Side-chain changes in a minibinder against a glyoxalase-like protein

The site on this glyoxalase-like domain-containing protein from Actinomycetes poses a mixed chemical problem: its strands present acidic, basic and hydrophobic side chains close together, along with exposed backbone groups. The binder is a 94-residue miniprotein. All structures and binding outcomes here are in silico predictions, not measurements.

Target sequence: MDVELEVVVLPVSDVDRAKQFYEGLGWREDADIVGGADFRIVQLTPPGSSCSISFGTGVTTMAPGSLQGLLLVTKDIEATRAEYVERGAPVSEVFHGPAGRFHPEDPSVRLPGPDPEGRSYQSHAVFSDPDGNGWVLQQITTRLPGR

Starting binder: GLIVEQQLIDARTGEVVARLRVRRDGDRLDAENYVKRDGRFEPSDPRTPAARALNAYLDAFPDPLDPEKRRPGTTEATAEVEGKPYRIRRTQFQ

This is the structural model for those sequences.
Amino acid sequence: MDVELEVVVLPVSDVDRAKQFYEGLGWREDADIVGGADFRIVQLTPPGSSCSISFGTGVTTMAPGSLQGLLLVTKDIEATRAEYVERGAPVSEVFHGPAGRFHPEDPSVRLPGPDPEGRSYQSHAVFSDPDGNGWVLQQITTRLPGR
Amino acid sequence: GLIVEQQLIDARTGEVVARLRVRRDGDRLDAENYVKRDGRFEPSDPRTPAARALNAYLDAFPDPLDPEKRRPGTTEATAEVEGKPYRIRRTQFQ
Repeated sequence: MDVELEVVVLPVSDVDRAKQFYEGLGWREDADIVGGADFRIVQLTPPGSSCSISFGTGVTTMAPGSLQGLLLVTKDIEATRAEYVERGAPVSEVFHGPAGRFHPEDPSVRLPGPDPEGRSYQSHAVFSDPDGNGWVLQQITTRLPGR
Repeated sequence: GLIVEQQLIDARTGEVVARLRVRRDGDRLDAENYVKRDGRFEPSDPRTPAARALNAYLDAFPDPLDPEKRRPGTTEATAEVEGKPYRIRRTQFQ
């Protein structure tokens, strides 16, 4: 039976600030609902994604900024990084890792620049939203079988 | 029977353009989204932006079958769906 990841709830402390950040990246507003003094839900979708993010008041018990390891795929990481930086996101320089076990969120093992051989999956960058929720950009130009 | 209905209302025209209905069928709740097309409501894909907005608002309320938490009556919210202004009217019948 097939399932899809539909929505990830992000813990934020300031809903308007978070909305400005993600909309500023060009992410589509699906909805912004205000239903009384303490109710707000915003849902945004990255261009080309079937999965959305959602955040609001009272929508989660997670601490603001505590979500890490969210991953975005792009076919051109240098162009995507440049666009996001121009739009105000604090994207790191592009990096790659040594062969084998590489965790892009571990800064101690990063090698500067895109993968020297231009291999799919191997080039990364990271950024955080204003509350500290962490994102990884990964370049994927060809996919492994079954993906 | 019909337990909850939500309407998505164009804020400029006042026209109901979509709705969500939640019905009780025995021990189950069945939710279905509708879109207005040529003056009639037809079942719609639940993944459209309008349907997602109605479902998000539904999920903000307590379980309508919980007698200690259910809140019959009508509430409204303002909403923006893909940059366009709407109202959501929620009626809980029991």

Each mutant is made from, and compared with, the best binder so far, called the parent.

Taken alone, the A77R mutant may well bind less tightly than the parent, according to the prediction. Binder Ala77, in strand 5, only grazes target Ile33, Val34 and Gly35. Arginine may be too bulky there, but the mutant has no reliable pose to confirm this.

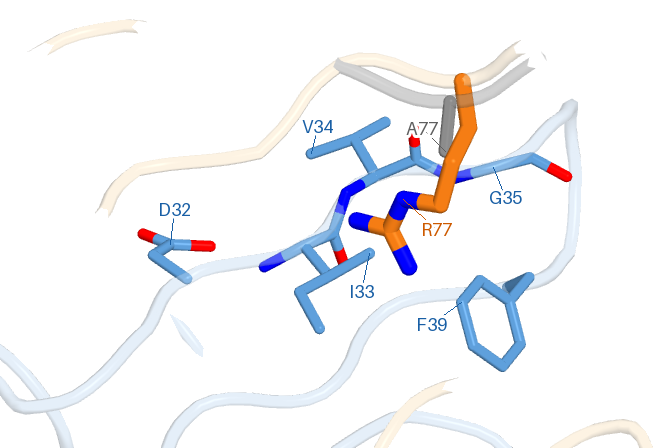
A77R laid onto the parent's pose near target Ile33, Val34 and Gly35, with the old side chain gray, the new one orange and target residues blue. These views use one predicted model apiece and draw its polar contacts as dashes; the text goes by what most predictions agree on, which may be fewer bonds.

Consider A79I, which is predicted to worsen binding. Binder Ala79, also in strand 5, rests against target Ile33. A branched side chain may crowd this contact, although its placement is uncertain.

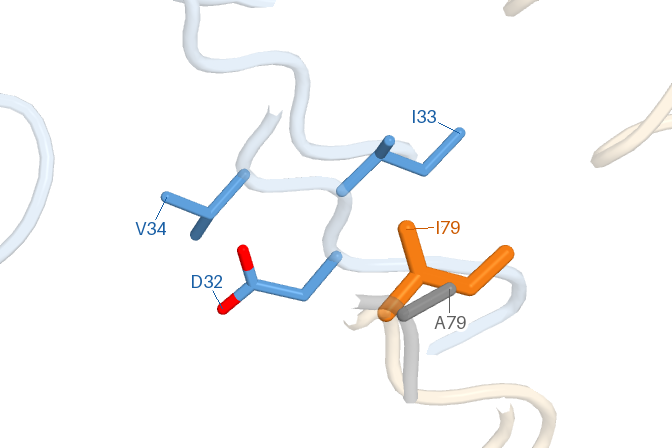
A79I laid onto the parent's pose beside target Asp32, Ile33 and Val34.

With Y57H, V81K and I88Y together, interaction is expected to be disfavoured. In the parent, Tyr57 of helix 1 lies against target Ile33 and Phe39, Val81 of strand 5 skims target Glu29 to Ala31, and Ile88 of strand 6 meets target Ile33. More polar replacements may disturb this packing, but the mutant cannot be placed reliably and no single mutation can be blamed.

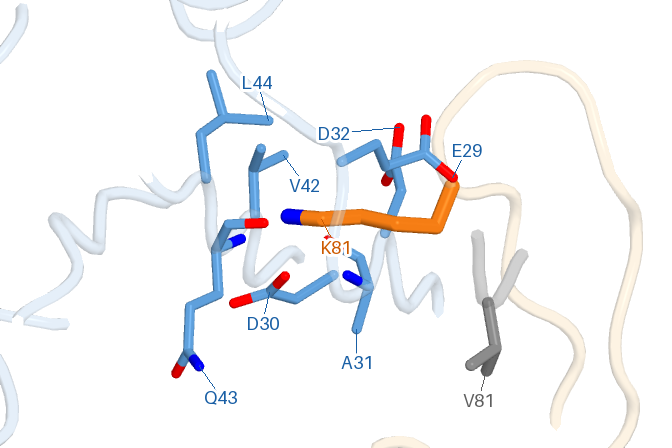
V81K laid onto the parent's pose near target Glu29, Asp30 and Ala31.

When P49R, A77Y and A79E are introduced, predicted binding is weakened. Binder Pro49, in helix 1, lightly touches target Asp30, while both alanines lie near target Ile33. Glutamate could be costly beside that hydrocarbon side chain, though the new contacts are unresolved.

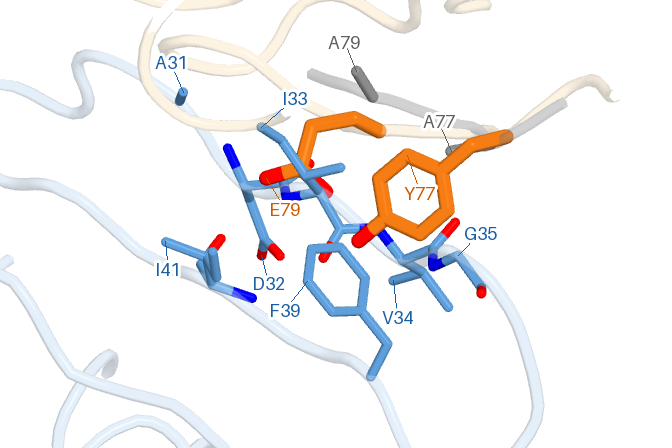
A77Y and A79E laid onto the parent's pose near target Ile33, Val34 and Gly35.

What A60I produces is weaker predicted binding. Binder Ala60, in helix 1, sits against target Phe39. No dependable pose emerges for the mutant, so a lack of room beside the ring is only an inference.

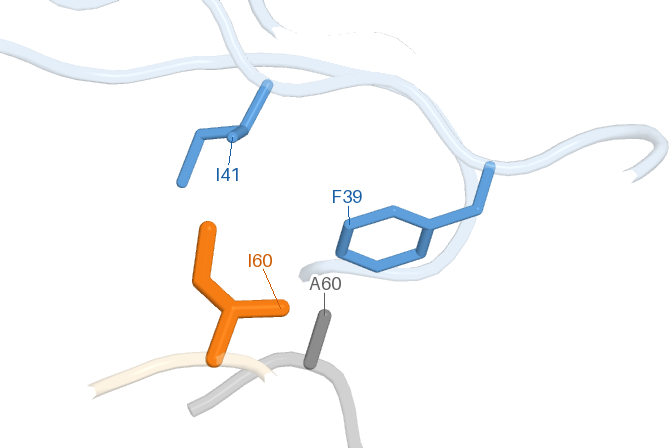
A60I with target Phe39 and Ile41.

Taken alone, the E80T mutant is predicted to bind far more tightly than the parent. Binder Glu80, in strand 5, forms a salt bridge with target Lys19 but lies close to the target's acidic Glu29 and Asp32. Threonine gives up the bridge, hydrogen-bonds to Glu29 and keeps the backbone hydrogen bond with Asp32. Relief of charge repulsion probably outweighs the lost bridge. Helix 1 contacts also shift, with binder Ala56 meeting target Gln43 and binder Ala60 trading target Phe39 for Ile41. This mutant replaces the starting binder as parent.

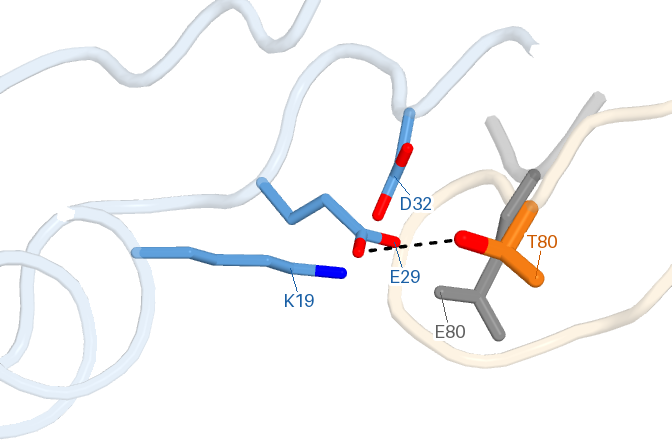
E80T with target Lys19, Glu29 and Asp32.

Consider A50E, A56L and F61Q, which together improve predicted binding. In helix 1, binder position 50 makes no lasting contact before or after. Binder Ala56 reaches only target Gln43, whereas leucine also covers Ile33 and Ile41. In the following loop, binder Phe61 lies against target Phe39 and Ile41, while glutamine merely brushes Phe39. Binder Ala60 returns to Phe39. Leucine's added hydrophobic contact plausibly offsets the lost ring, although its contribution is not isolated here. All three mutations are carried forward.

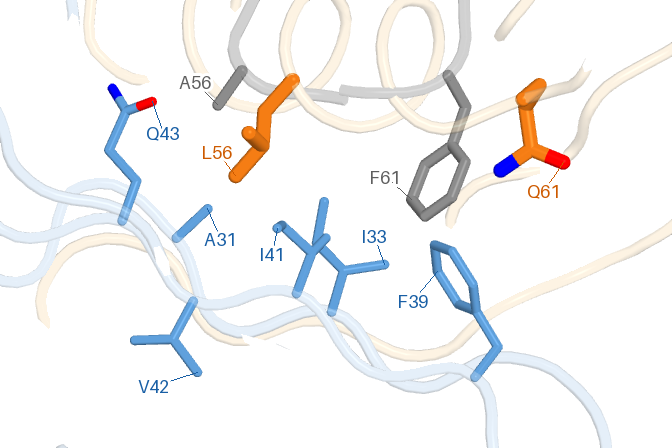
A56L and F61Q with target Ile33, Phe39, Ile41 and Gln43.

With A79L, E82I and I88V, interaction is expected to be strongly disfavoured. The parent's Ala79 and Ile88 both contact target Ile33. Its loop residue Glu82 lies against target Arg28 in a salt bridge and hydrogen-bonds through its backbone to target Glu29. The mutations remove that charge and resize both hydrophobic side chains, but without a trustworthy pose the cause remains open.

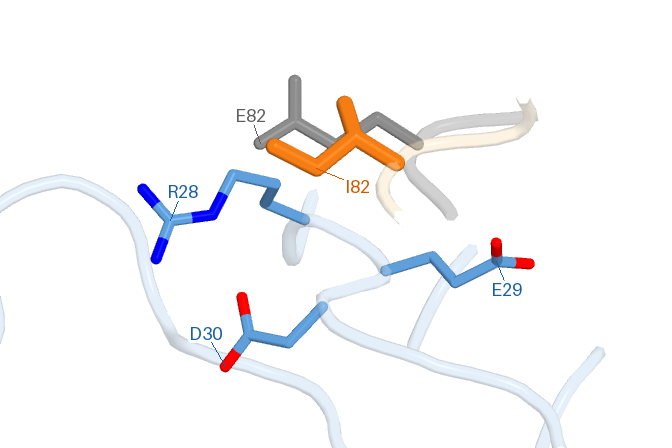
E82I with target Arg28, Glu29 and Asp30.

When E82S is introduced, predicted binding is greatly weakened. Serine loses the packing and salt bridge with target Arg28, and its backbone bonds to target Asp30 in place of Glu29. The long acidic side chain appears to hold this loop in position.

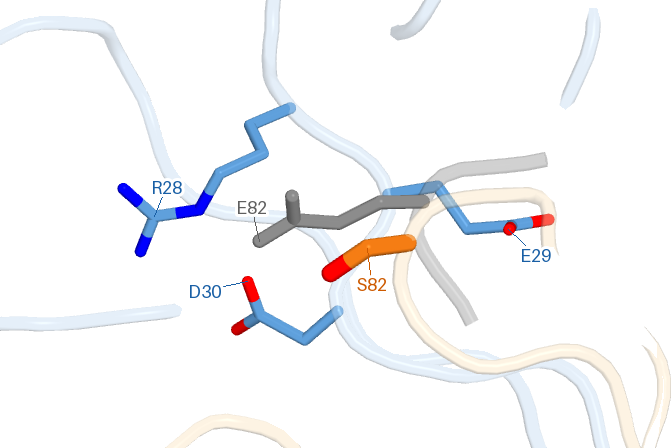
E82S with target Arg28, Glu29 and Asp30.

What R52M, E76Y and E82I produce is much weaker predicted binding. Replacing binder Arg52, in helix 1, removes a positive charge near target Arg28 and leaves faint contact with target Asp30 and Gln43. Binder position 76, in strand 5, grazes target Gly35 either way. Binder Ile82 keeps the backbone bonds and the packing against Arg28 but cannot form the salt bridge. Together with E82S, this suggests that the charge matters, though the other mutations may contribute.

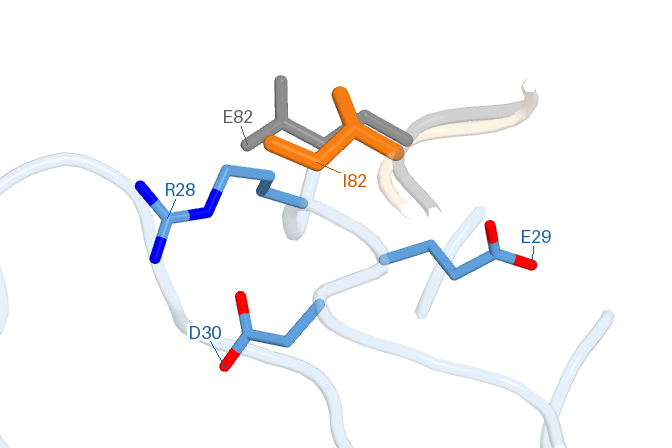
E82I beside target Arg28, Glu29 and Asp30.

Taken together, Y57Q, A60G and I88L are predicted to make binding far less tight. Binder Leu88 still meets target Ile33, but Gln57 loses target Phe39 and scarcely reaches Ile33, and Gly60 hardly touches Phe39. Thinner coverage of the hydrophobic patch is the likely cost.

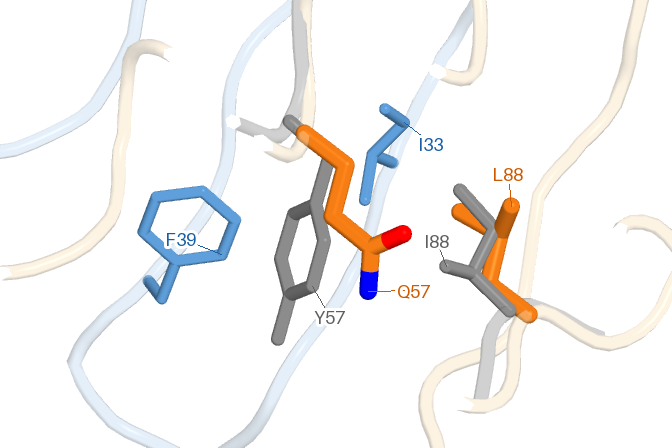
Y57Q and I88L with target Ile33 and Phe39.

Consider Y57G, which worsens computed binding. The tyrosine's packing against target Ile33 and Phe39 dwindles to marginal contact with Ile33. This single change supports a role for the ring, although glycine may also loosen the helix.

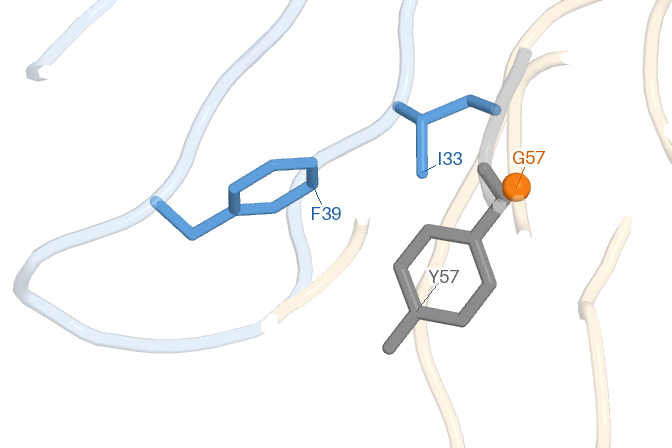
Y57G with target Ile33 and Phe39.

With R52K, L56D and T78S, interaction is expected to be strongly disfavoured. Lysine retains the charge that the parent places near target Arg28, and serine replaces a strand 5 threonine whose backbone pairs with target Val34. Aspartate is the sharpest change, putting a charge where leucine covers target Ile33 and Ile41. The mutant's pose is uncertain, and the three effects cannot be separated.

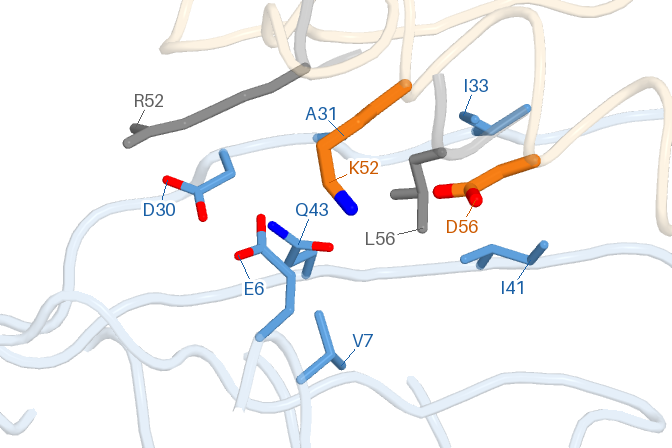
L56D and R52K with target Glu6, Asp30, Ile33, Ile41 and Gln43.

When L56K is introduced, predicted binding is greatly weakened. Lysine still lies against target Ile33, Ile41 and Gln43, and even adds a hydrogen bond to Gln43. Burying a charge beside two isoleucines probably costs more than that bond returns. Binder Glu82 also loses its packing against target Arg28 and comes near the target's acidic Asp30.

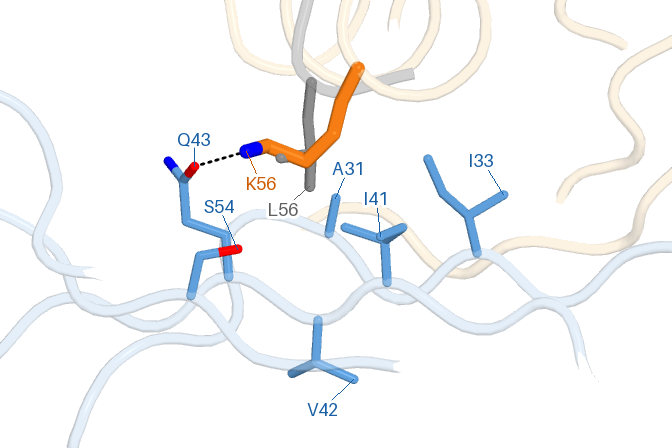
L56K with target Ile33, Ile41 and Gln43.

What A60D, Q61I and Q94S produce is weaker modelled binding. Binder Asp60 keeps alanine's contact with target Phe39, Ile61 loses glutamine's faint one, and the terminal position 94 has no steady contact in either form. Binder Leu56 also loses its packing against target Gln43. A carboxylate against an aromatic ring is a plausible liability, but it is not tested alone.

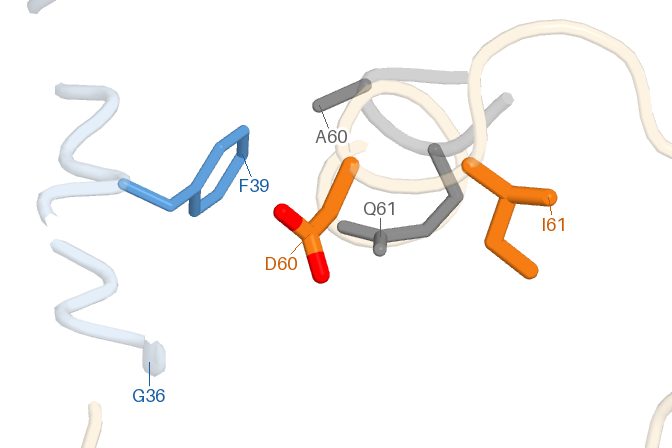
A60D and Q61I with target Gly36 and Phe39.

Taken alone, the P49N mutant is predicted to bind far less tightly. Asparagine settles against target Asp30, which proline only brushes, and binder Arg52 gains a salt bridge with target Glu6. These added contacts do not explain the loss.

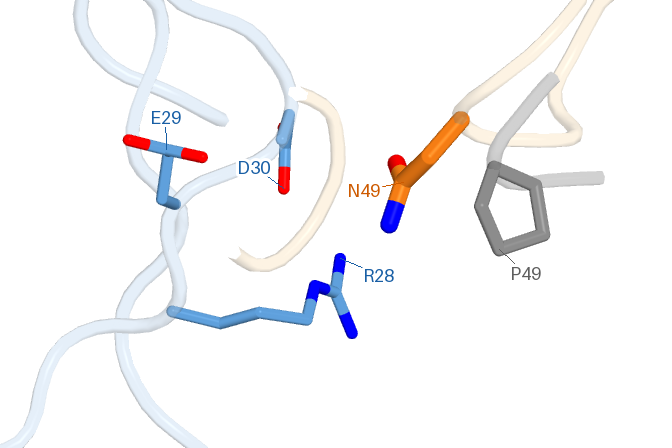
P49N with target Arg28, Glu29 and Asp30.

Consider T80K, which leaves predicted binding about the same. Lysine keeps the backbone bond with target Asp32, loses the hydrogen bond to target Glu29 and sits near the like charge of target Lys19. This tolerance suggests that E80T helps mainly by removing an acid. The parent retains Thr80.

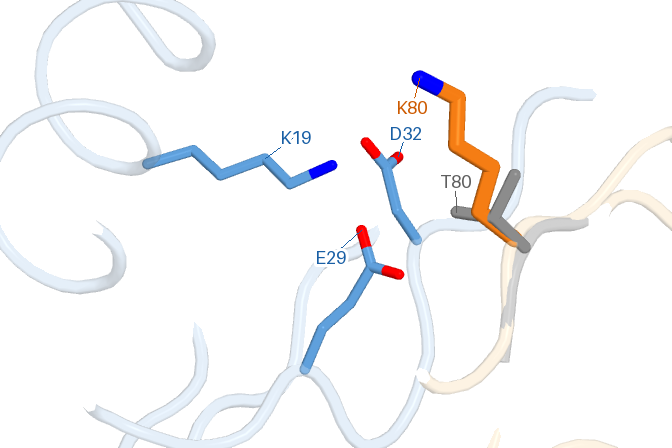
T80K with target Lys19, Glu29 and Asp32.

The best design overall carries A50E, A56L, F61Q and E80T. Its interface is modelled with confidence, and it is predicted to bind far better than the starting binder.

Final binder: GLIVEQQLIDARTGEVVARLRVRRDGDRLDAENYVKRDGRFEPSDPRTPEARALNLYLDAQPDPLDPEKRRPGTTEATATVEGKPYRIRRTQFQ

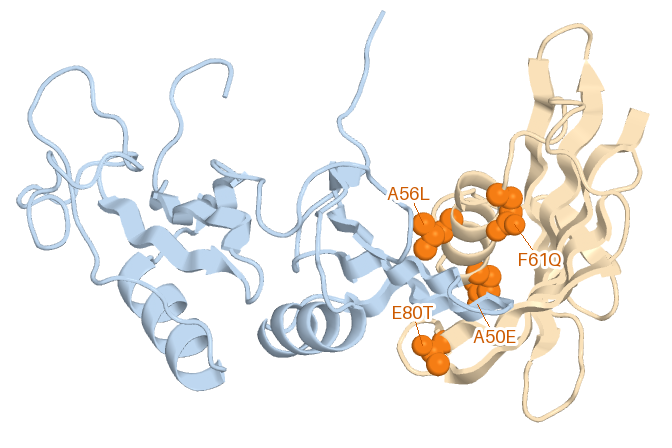
The whole final complex, with the target pale blue, the binder pale orange and side chains that differ from the start as orange spheres.

The predictions favour a binder that pairs its backbone at positions 78, 80 and 82 with target Val34, Asp32 and Glu29. Charge preferences along this stretch are local. Glutamate is favoured at binder position 82, opposite target Arg28, but disfavoured at 80, where threonine or lysine better suits the neighbouring target acids.

Over target Ile33, Phe39 and Ile41, the predictions favour uncharged packing from binder Leu56 and Tyr57, supported by Ile88, which is never varied alone. They also favour keeping the small alanines at binder positions 60, 77 and 79 and, for reasons the contacts do not reveal, proline at 49. The changes to avoid are enlarging those alanines, removing the ring at 57 or the acid at 82, and placing charge on the hydrophobic patch.